Interviewer: The target is a ComF family protein from Eubacteriales: MFLEVVREWLCPNKCIVCRSFIKENSEVGLCLHCEEALLERNLCPRCGKPYSVDSSVCSYCNEVPRGVTRILALFPYVDFYKESVLRWKYTGIRKYAKGYSVLMANLIQREHLDIDCLIPVPIARHRYFERGFNQAFDLAHEVSNDTSIPVLELLERAYDTKPQSACKKEERAKNIHKAIRVKEDTKQDLQIEGNVPINIALIDDIYTTGSTVAECIRALKQETSIQIQDIYVLTVCLAI

The starting binder is a nanobody: EVQLVESGGGLVQAGGSLRLSCVASGIDFGRNRMAWYRQPPGNERDWVATISQYSSGDADSVKGRFTVSRDNAKNTLYLQMNSLEPEDTATYYCWDKRNNIWGQGTLVTVSS

Folding the sequences together gives this model.
């Protein structure tokens, strides 16, 4: 594992997704094959999941948290897409966030997403202790550089309960629900000219059950000084 | 080159209805976030209603009485105003958020 981190730092010419060599140095580190595979997938326009059977009917939309407009992910959380995100989590190497951000910026433009600000999802407490950084913020920052959409760290975790490592799975979800709140200092940065309700994009590395997204939305809706119209969820990977 | 032209304003009695139109040119109308604002005499512009690709909403001051809609084939934004009150008297403007372009406005006068 440590040697893999050092090797990844020393090999800038590999695709961040499939690890194929790239002929020219690329600041974003992507090969054409991985970009094309992303672009050709059939995805549900609401929940972002691929068709799970030969059906045109998406069976997953019932599980989308209330208040979400669309979920969009770059990749499914399987195979080398999963391995790519895991390498990013272990190494923290900036080229991953930069490469993902280019694809995410292209997705925003292609889908004509009308976003006023990018809001990184606060990292779960146990993951912060393990990694020492927040991939959602790093990704949101790079997307902001590519799109000029401002990043607003509007959400934070309030750890007023026991550590999650001591909790059962169901209790962990409840602790997360109680732990997310809107930062008071940051609210004034949401002023949009003309008092139009805002559109936001929640940025995260992986979408799984949506419980963290649901808690983010709960916290945002409890804040009566913020009017929100559309909520997008943008992630690198989506678990099925 | 983006232009917005409002129409449909006029004099109406309290309790009446009116439908405003905003014809847009030079934009991809169906994906833009569009809004209606109003400026009462002697006051600042206030938000009335907004429509996006996915949803619409209205201000508390007009809650449930006004409905924003659009017809992409006609490149036209609408504001259906029902149960009008004298306090609704204002110049009504449409706004395209993406291009930050305003129309010239249409006057609505609600008499008691």
């Amino acid at each position: 594992m440590f040697l893999e981190v050092v090797r990844e730092w020393l090999c800038p010419n590999k695709c961040i997704v499939c690890r194929s060599f790239i002929k020219e140095n690329s600041e974003v580190g992507l090969c054409l094959h991985c970009e094309e595979a992303l672009l050709e997938r059939n995805l549900c326009p609401r929940c972002g999941k691929p068709y799970s059977v030969d059906s045109s009917v998406c069976s997953y939309c019932n599980e989308v948290p209330r208040g979400v407009t669309r979920i969009l992910a770059l990749f499914p959380y399987v195979d080398f897409y999963k391995e790519s995100v895991l390498r990013w989590k272990y190494t923290g190497i900036r080229k991953y966030a930069k490469g993902y951000s280019v694809l995410m910026a292209n997705l925003i433009q292609r889908e004509h997403l009308d976003i006023d600000c990018l809001i990184p999802v606060p990292i779960a407490r146990h993951r912060y202790f393990e990694r020492g950084f927040n991939q959602a913020f790093d990704l949101a920052h790079e997307v902001s550089n590519d799109t000029s959409i401002p990043v607003l760290e509007l959400l934070e975790r309030a750890y007023d309960t026991k550590p999650q490592s001591a909790c059962k799975k169901e209790e962990r979800a409840k602790n997360i629900h109680k732990a997310i709140r809107v930062k008071e200092d940051t609210k004034q940065d949401l002023q949009i000219e003309g008092n139009v309700p805002i559109n936001i994009a929640l940025i995260d590395d992986i979408y799984t059950t949506g419980s963290t997204v649901a808690e983010c939305i709960r916290a945002l809706k409890q804040e009566t000084s913020i009017q929100i119209q559309d909520i997008y969820v943008l992630t690198v990977c989506l678990a099925i | 080159e983006v232009q917005l032209v409002e129409s449909g304003g006029g004099l109406v009695q309290a309790g009446g209805s009116l439908r405003l139109s905003c014809v847009a040119s030079g934009i991809d109308f169906g994906r833009n976030r569009m809004a209606w604002y109003r400026q009462p005499p002697g006051n600042e512009r206030d938000w009335v209603a907004t429509i996006s690709q996915y949803s619409s909403g209205d201000a508390d001051s007009v809650k449930g009485r006004f409905t924003v809609s659009r017809d992409n084939a006609k490149n036209t934004l609408y504001l259906q105003m029902n149960s009008l009150e004298p306090e609704d008297t204002a110049t009504y403007y449409c706004w395209d958020k993406r291009n930050n372009i305003w129309g010239q406005g249409t006057l609505v006068t609600v008499s008691s």

Where do they meet?

Designer: With each chain numbered sequentially, not by an antibody scheme, the site includes the target's loop from His112 to Asp116, the stretches from Val196 to Asn199 and Gln227 to Tyr232, and Thr69 and Arg70. The nanobody's CDR1 and CDR3 face the first, acidic loop, CDR2 lies around Gln229 and Asp230, and the framework touches Val196 and Pro197. All structures and changes in binding here are computed predictions, unconfirmed by measurement.

Interviewer: The starting design is our reference, meaning the best so far. What does R33T/I51N do?

Designer: It comes out behind in the prediction. Arg33 in CDR1 forms salt bridges with the target's Asp114 and Asp116, rests against Asn199 and hydrogen-bonds to the Pro197 backbone. Short, neutral threonine offers only a hydrogen bond to Asp114. That probably matters more than losing the binder's faint Ile51 contact with the target's Gln229, though the mutations aren't separated.

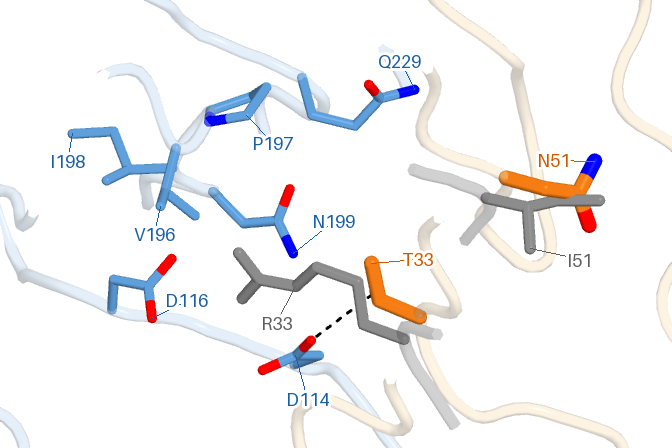
R33T/I51N near the target's Asp114, Asp116 and Gln229, with old side chains gray, new ones orange and target residues blue. Here and below, any dashes link polar atoms that lie close in one sampled model; the text follows the consensus of the predictions, so the two can differ.

Interviewer: What about S52N/K97Y?

Designer: That design falls far behind in the prediction. In the reference, Ser52 in CDR2 hydrogen-bonds to the target's Asp230, and Lys97 in CDR3 pairs with its Asp116. Tyrosine cannot supply that charge, and asparagine may fit less well than serine. The variant has no reliable placement, so its contacts are unknown.

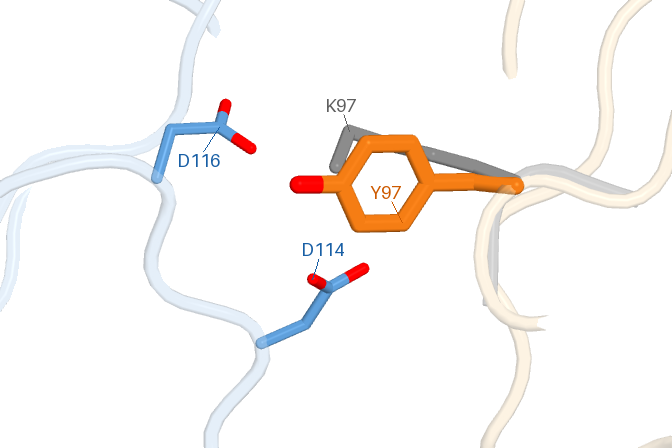
K97Y laid onto the reference pose, beside the target's Asp114 and Asp116.

Interviewer: And D28G/R31N/S55A?

Designer: It comes out about level, so the reference stays. The modelled pose changes, however. In CDR1, Arg31 contacts the target's His112, whereas Asn31 hydrogen-bonds to the backbone of Glu193 and Gly194. In CDR2, Ser55 bonds to the target's Gln229 and Asp230, whereas Ala55 sits against Pro150 and Leu152. Binder position 28 makes no lasting contact either way.

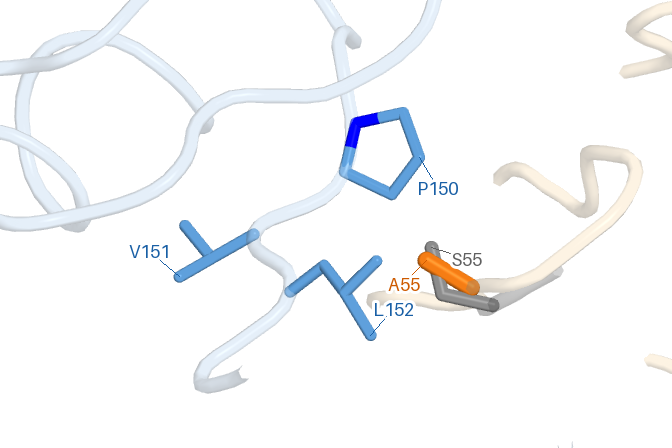
S55A by the target's Pro150, Val151 and Leu152, with the old binder laid onto the new pose.

Interviewer: How does I51F/S55H fare?

Designer: The prediction puts it far behind. Both mutations add bulky rings to CDR2. Ile51 only grazes the target, but Ser55 hydrogen-bonds to the target's Gln229 and Asp230, where histidine may be too large. Without a dependable pose for the variant, that remains an inference.

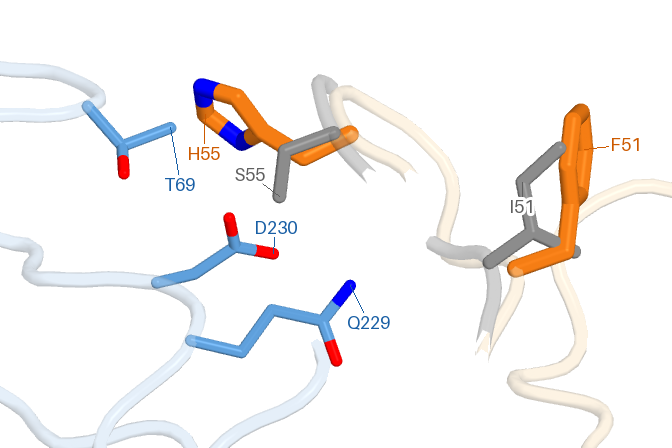
I51F/S55H with the target's Thr69, Gln229 and Asp230.

Interviewer: What happens with R31M/R33K/S52D?

Designer: It trails by a wide margin in the prediction, and no trustworthy pose emerges. Lysine keeps the charge at binder position 33 but lacks arginine's broad hydrogen-bonding group. Met31 gives up the polar side chain facing the target's His112, and Asp52 puts an acid where serine bonds to the target's Asp230. Any of these could contribute.

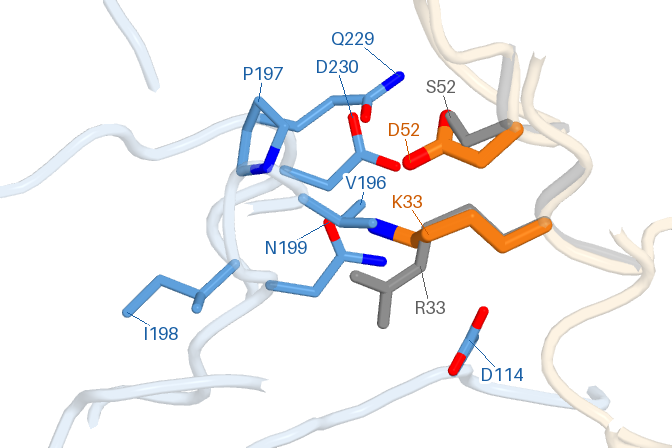
R33K/S52D laid onto the reference pose, near the target's Asp114, Asn199 and Asp230.

Interviewer: And D28S/Y54D/S56T?

Designer: This comes out ahead in the prediction and becomes the reference. In CDR2, Asp54 lies against the target's Thr69, Arg70 and Tyr232 as tyrosine does, but its hydrogen bond goes to Tyr232 instead of Arg70. It also sits near the like-charged Asp230, apparently at a tolerable cost. The binder's Ser28 stays off the target, and Thr56, like serine, only brushes Gln229. Elsewhere, its Arg33 and Gln53 gain bonds to the target backbone at Asp114 and Glu111, respectively. The loops may be better seated, but no single mutation can take the credit.

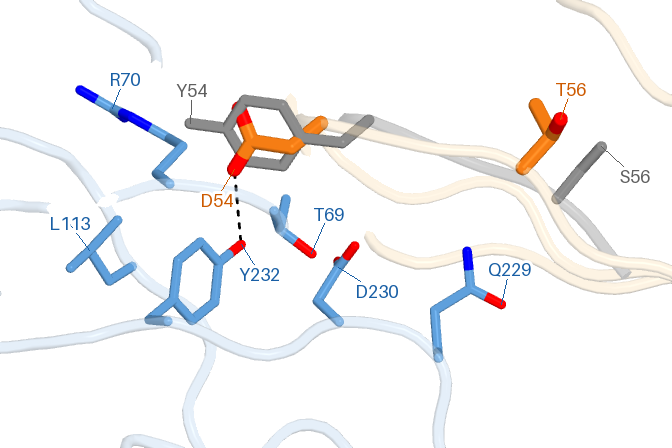
Y54D/S56T among the target's Thr69, Arg70, Gln229, Asp230 and Tyr232.

Interviewer: From there, what does R31D/R33L do?

Designer: It lands far behind in the prediction. The reference's Arg31 leans on the target's His112, and Arg33 pairs with its Asp114 and Asp116. The variant cannot be placed with confidence, but removing two positive charges and adding a negative one plausibly suits this acidic loop poorly.

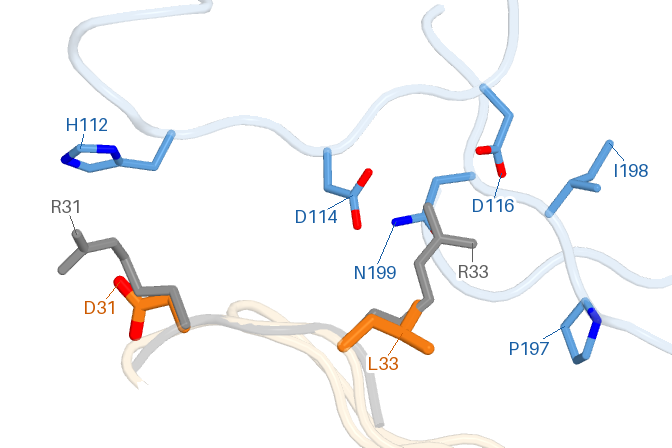
R31D/R33L laid onto the reference pose, facing the target's His112, Asp114 and Asp116.

Interviewer: What about G30E/R31Y?

Designer: The prediction places it ahead, and both CDR1 mutations carry forward. Tyr31 rests on the target's His112 as arginine does, while position 30 still has no stable contact. The binder's Gln53 now also touches His112 and hydrogen-bonds to its backbone. An aromatic ring may sit well against histidine, though tyrosine's effect isn't isolated.

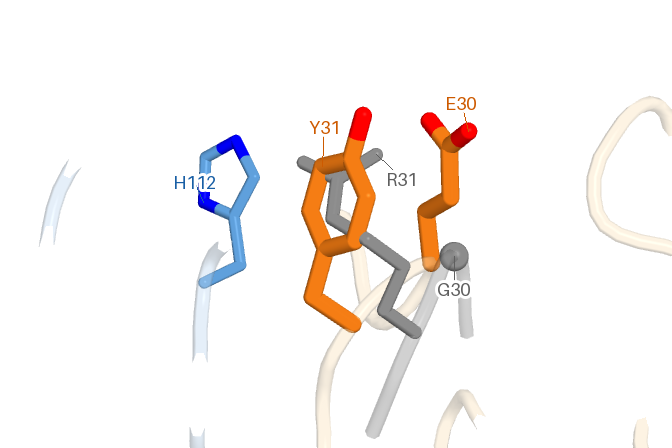
G30E/R31Y with the target's His112.

Interviewer: How does Y31M/D54S compare?

Designer: It comes out far behind, with no convincing modelled pose. Methionine removes the ring beside the target's His112, and serine may be too short to replace Asp54 against the target's Thr69, Arg70 and Tyr232. Removing the like charge near Asp230 is evidently not enough to offset whatever is lost.

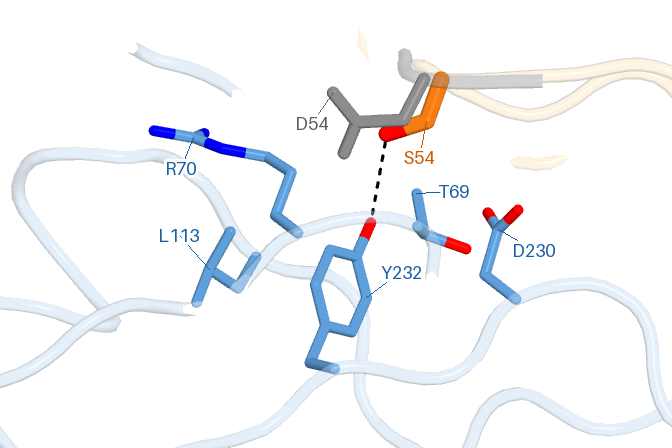
D54S near the target's Thr69, Arg70, Asp230 and Tyr232.

Interviewer: And S52T/G57M?

Designer: This design moves ahead in the prediction and is the new reference. Both mutations are in CDR2. Thr52 keeps serine's hydrogen bond to the target's Asp230 and adds close contact with it. Where Gly57 hardly reaches the target, Met57 lies across its Pro197, Gln227 and Gln229. The binder's Thr50 also gains a backbone hydrogen bond to Gln229. Together, the mutations seem to fill space while preserving the polar contacts.

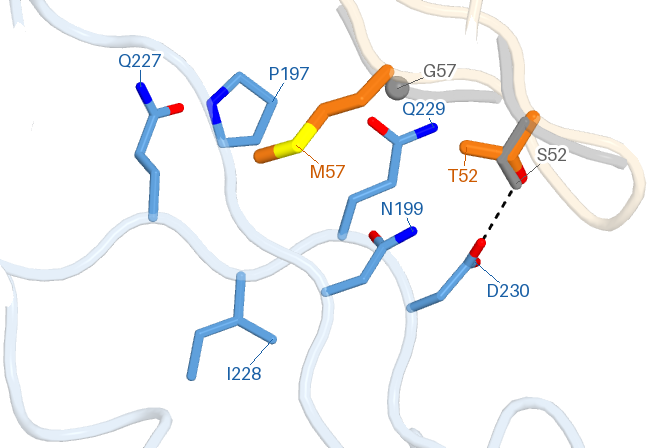
S52T/G57M beside the target's Pro197, Gln227, Gln229 and Asp230.

Interviewer: What comes of Y31V/S55D?

Designer: It drops far behind in the prediction. Val31 still touches the target's His112. Asp55 keeps its backbone bond to the target's Gln229, but loses serine's side-chain bonds to Gln229 and Asp230 and brings negative charge close to the latter. Unlike Asp54, this acid replaces a hydrogen-bond donor to Asp230, which may explain the difference, although valine could share the blame.

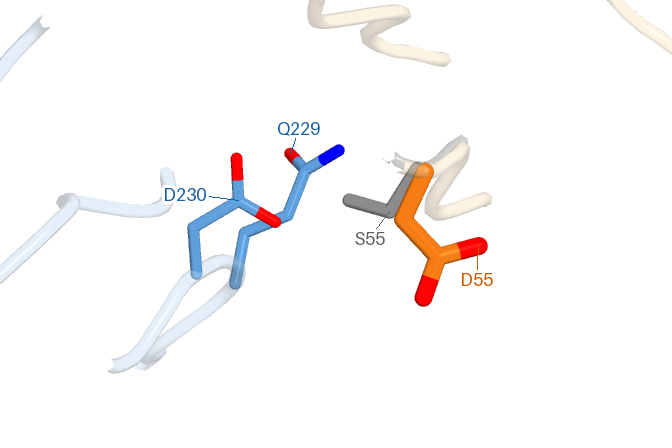
S55D with the target's Gln229 and Asp230.

Interviewer: What about Y31F/T50Y?

Designer: In the prediction, it comes out behind. Phe31 stays against the target's His112. Tyr50 in CDR2 reaches the target's Val196 and Pro197, bonding to the latter's backbone, and framework Tyr37 gains a bond to the target's Gly194. However, binder positions 50 and 55 lose their backbone bonds to Gln229, and Arg33 and Gln53 lose bonds to the target backbone at Asp114 and His112. The larger ring may nudge the nanobody out of register.

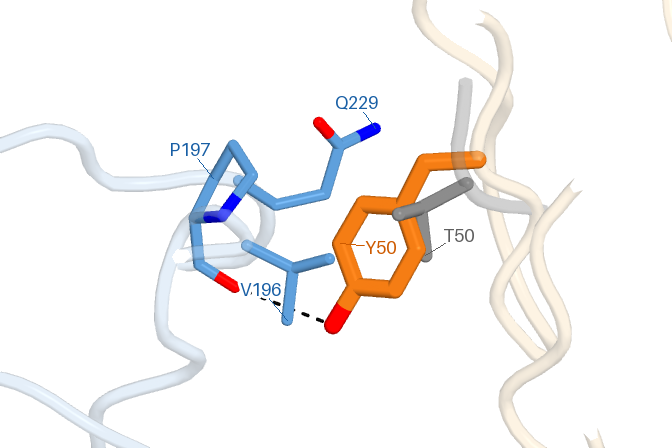
T50Y beside the target's Val196, Pro197 and Gln229.

Interviewer: And R33T/T56D/K97A?

Designer: The prediction leaves it far behind. In the reference, both Arg33 and Lys97 form salt bridges with the target's Asp114 and Asp116. This design removes both charges and adds an acid at position 56, on the fringe of the interface. Its pose is unresolved, but lost charge pairing is a likely cause.

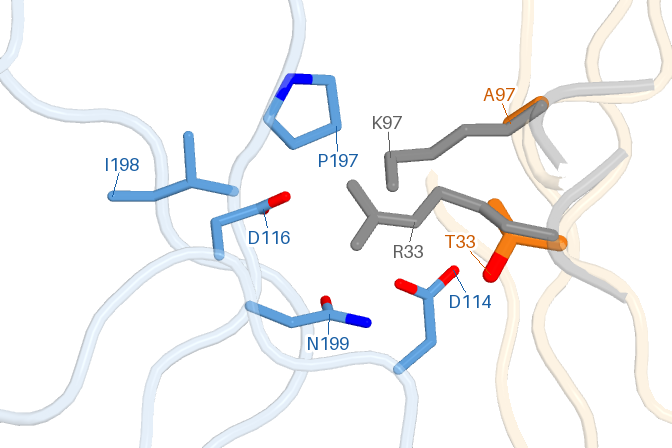
R33T/K97A laid onto the reference pose, near the target's Asp114, Asp116 and Asn199.

Interviewer: How does Y31H/R33Q do?

Designer: It ends up behind in the prediction. His31 maintains contact with the target's His112. Gln33 hydrogen-bonds to the target's Asn199 but loses arginine's salt bridges, which suggests that polarity alone cannot stand in for arginine here.

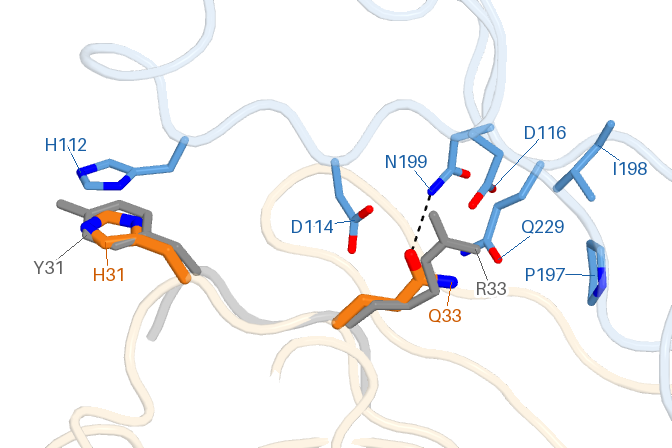
Y31H/R33Q with the target's His112, Asp114, Asp116 and Asn199.

Interviewer: What about T52H/Q53T/M57S?

Designer: That comes out far behind, and the prediction settles on no credible pose. All three mutations replace CDR2 residues that engage the target. Histidine may crowd its Asp230, threonine may not reach the Glu111 and His112 backbone as glutamine does, and serine offers Pro197 much less surface than methionine.

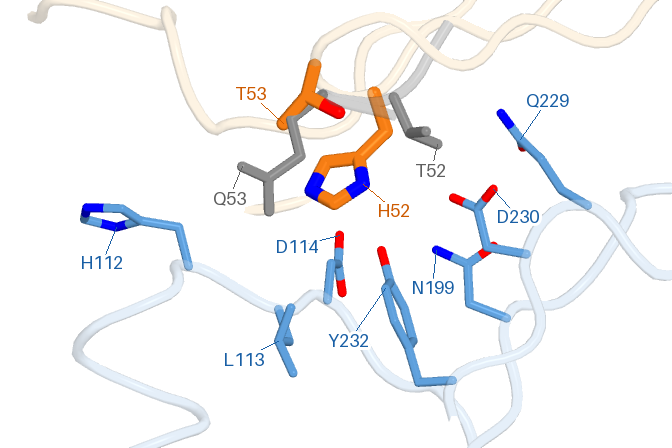
T52H/Q53T near the target's His112, Asp114 and Asp230.

Interviewer: And R33I/T50L/Q53N?

Designer: It sits far behind in the prediction. Isoleucine cannot make arginine's salt bridges, leucine adds nonpolar bulk where Thr50 meets the target's Gln229, and asparagine shortens the reach toward the target backbone. These are chemical expectations, since the variant's placement is uncertain.

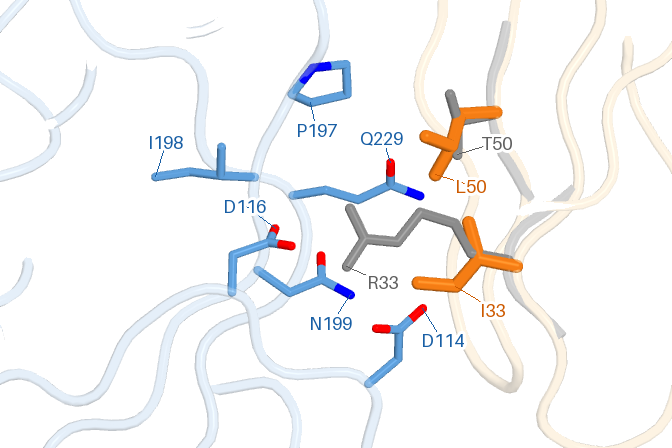
R33I/T50L laid onto the reference pose, by the target's Asp114, Asp116 and Gln229.

Interviewer: Which design is best overall?

Designer: The one carrying D28S/G30E/R31Y/S52T/Y54D/S56T/G57M. It comes out far ahead of the start in the prediction, with a confidently modelled interface. Its sequence is: EVQLVESGGGLVQAGGSLRLSCVASGISFEYNRMAWYRQPPGNERDWVATITQDSTMDADSVKGRFTVSRDNAKNTLYLQMNSLEPEDTATYYCWDKRNNIWGQGTLVTVSS

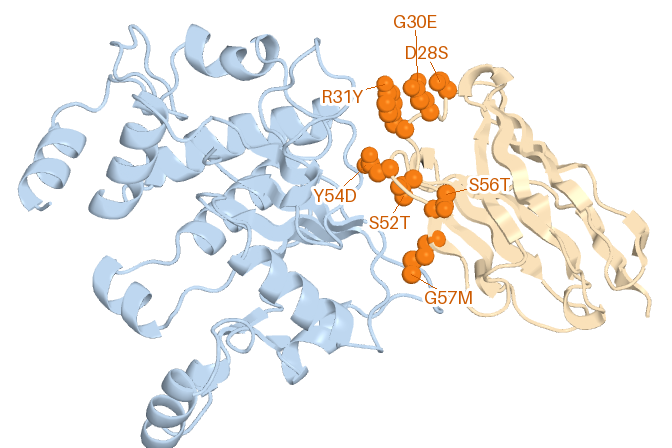
The whole final complex, with the target pale blue, the binder pale orange and side chains that differ from the start as orange spheres.

Interviewer: So what does this target want from a binder?

Designer: The predictions favor positive charge facing the target's Asp114 and Asp116, supplied by Arg33 and Lys97. They also favor small hydroxyl-bearing residues at binder positions 50, 52 and 55, fitting closely against the target's Gln229 and Asp230. Around that core, the binder's Gln53 reaches the target backbone, Tyr31 rests on His112, Asp54 bonds to Tyr232, and Met57 and framework Trp47 cover Pro197 with nonpolar surface.

They disfavor designs that replace Arg33 or Lys97, put bulky side chains at 50, 52 or 55, or swap the hydrogen-bond donors at 52 and 55 for acids. Because the mutations come in groups, these individual preferences are inferences. The broader pattern is that added packing is favored when the existing salt bridges and hydrogen-bond network survive it.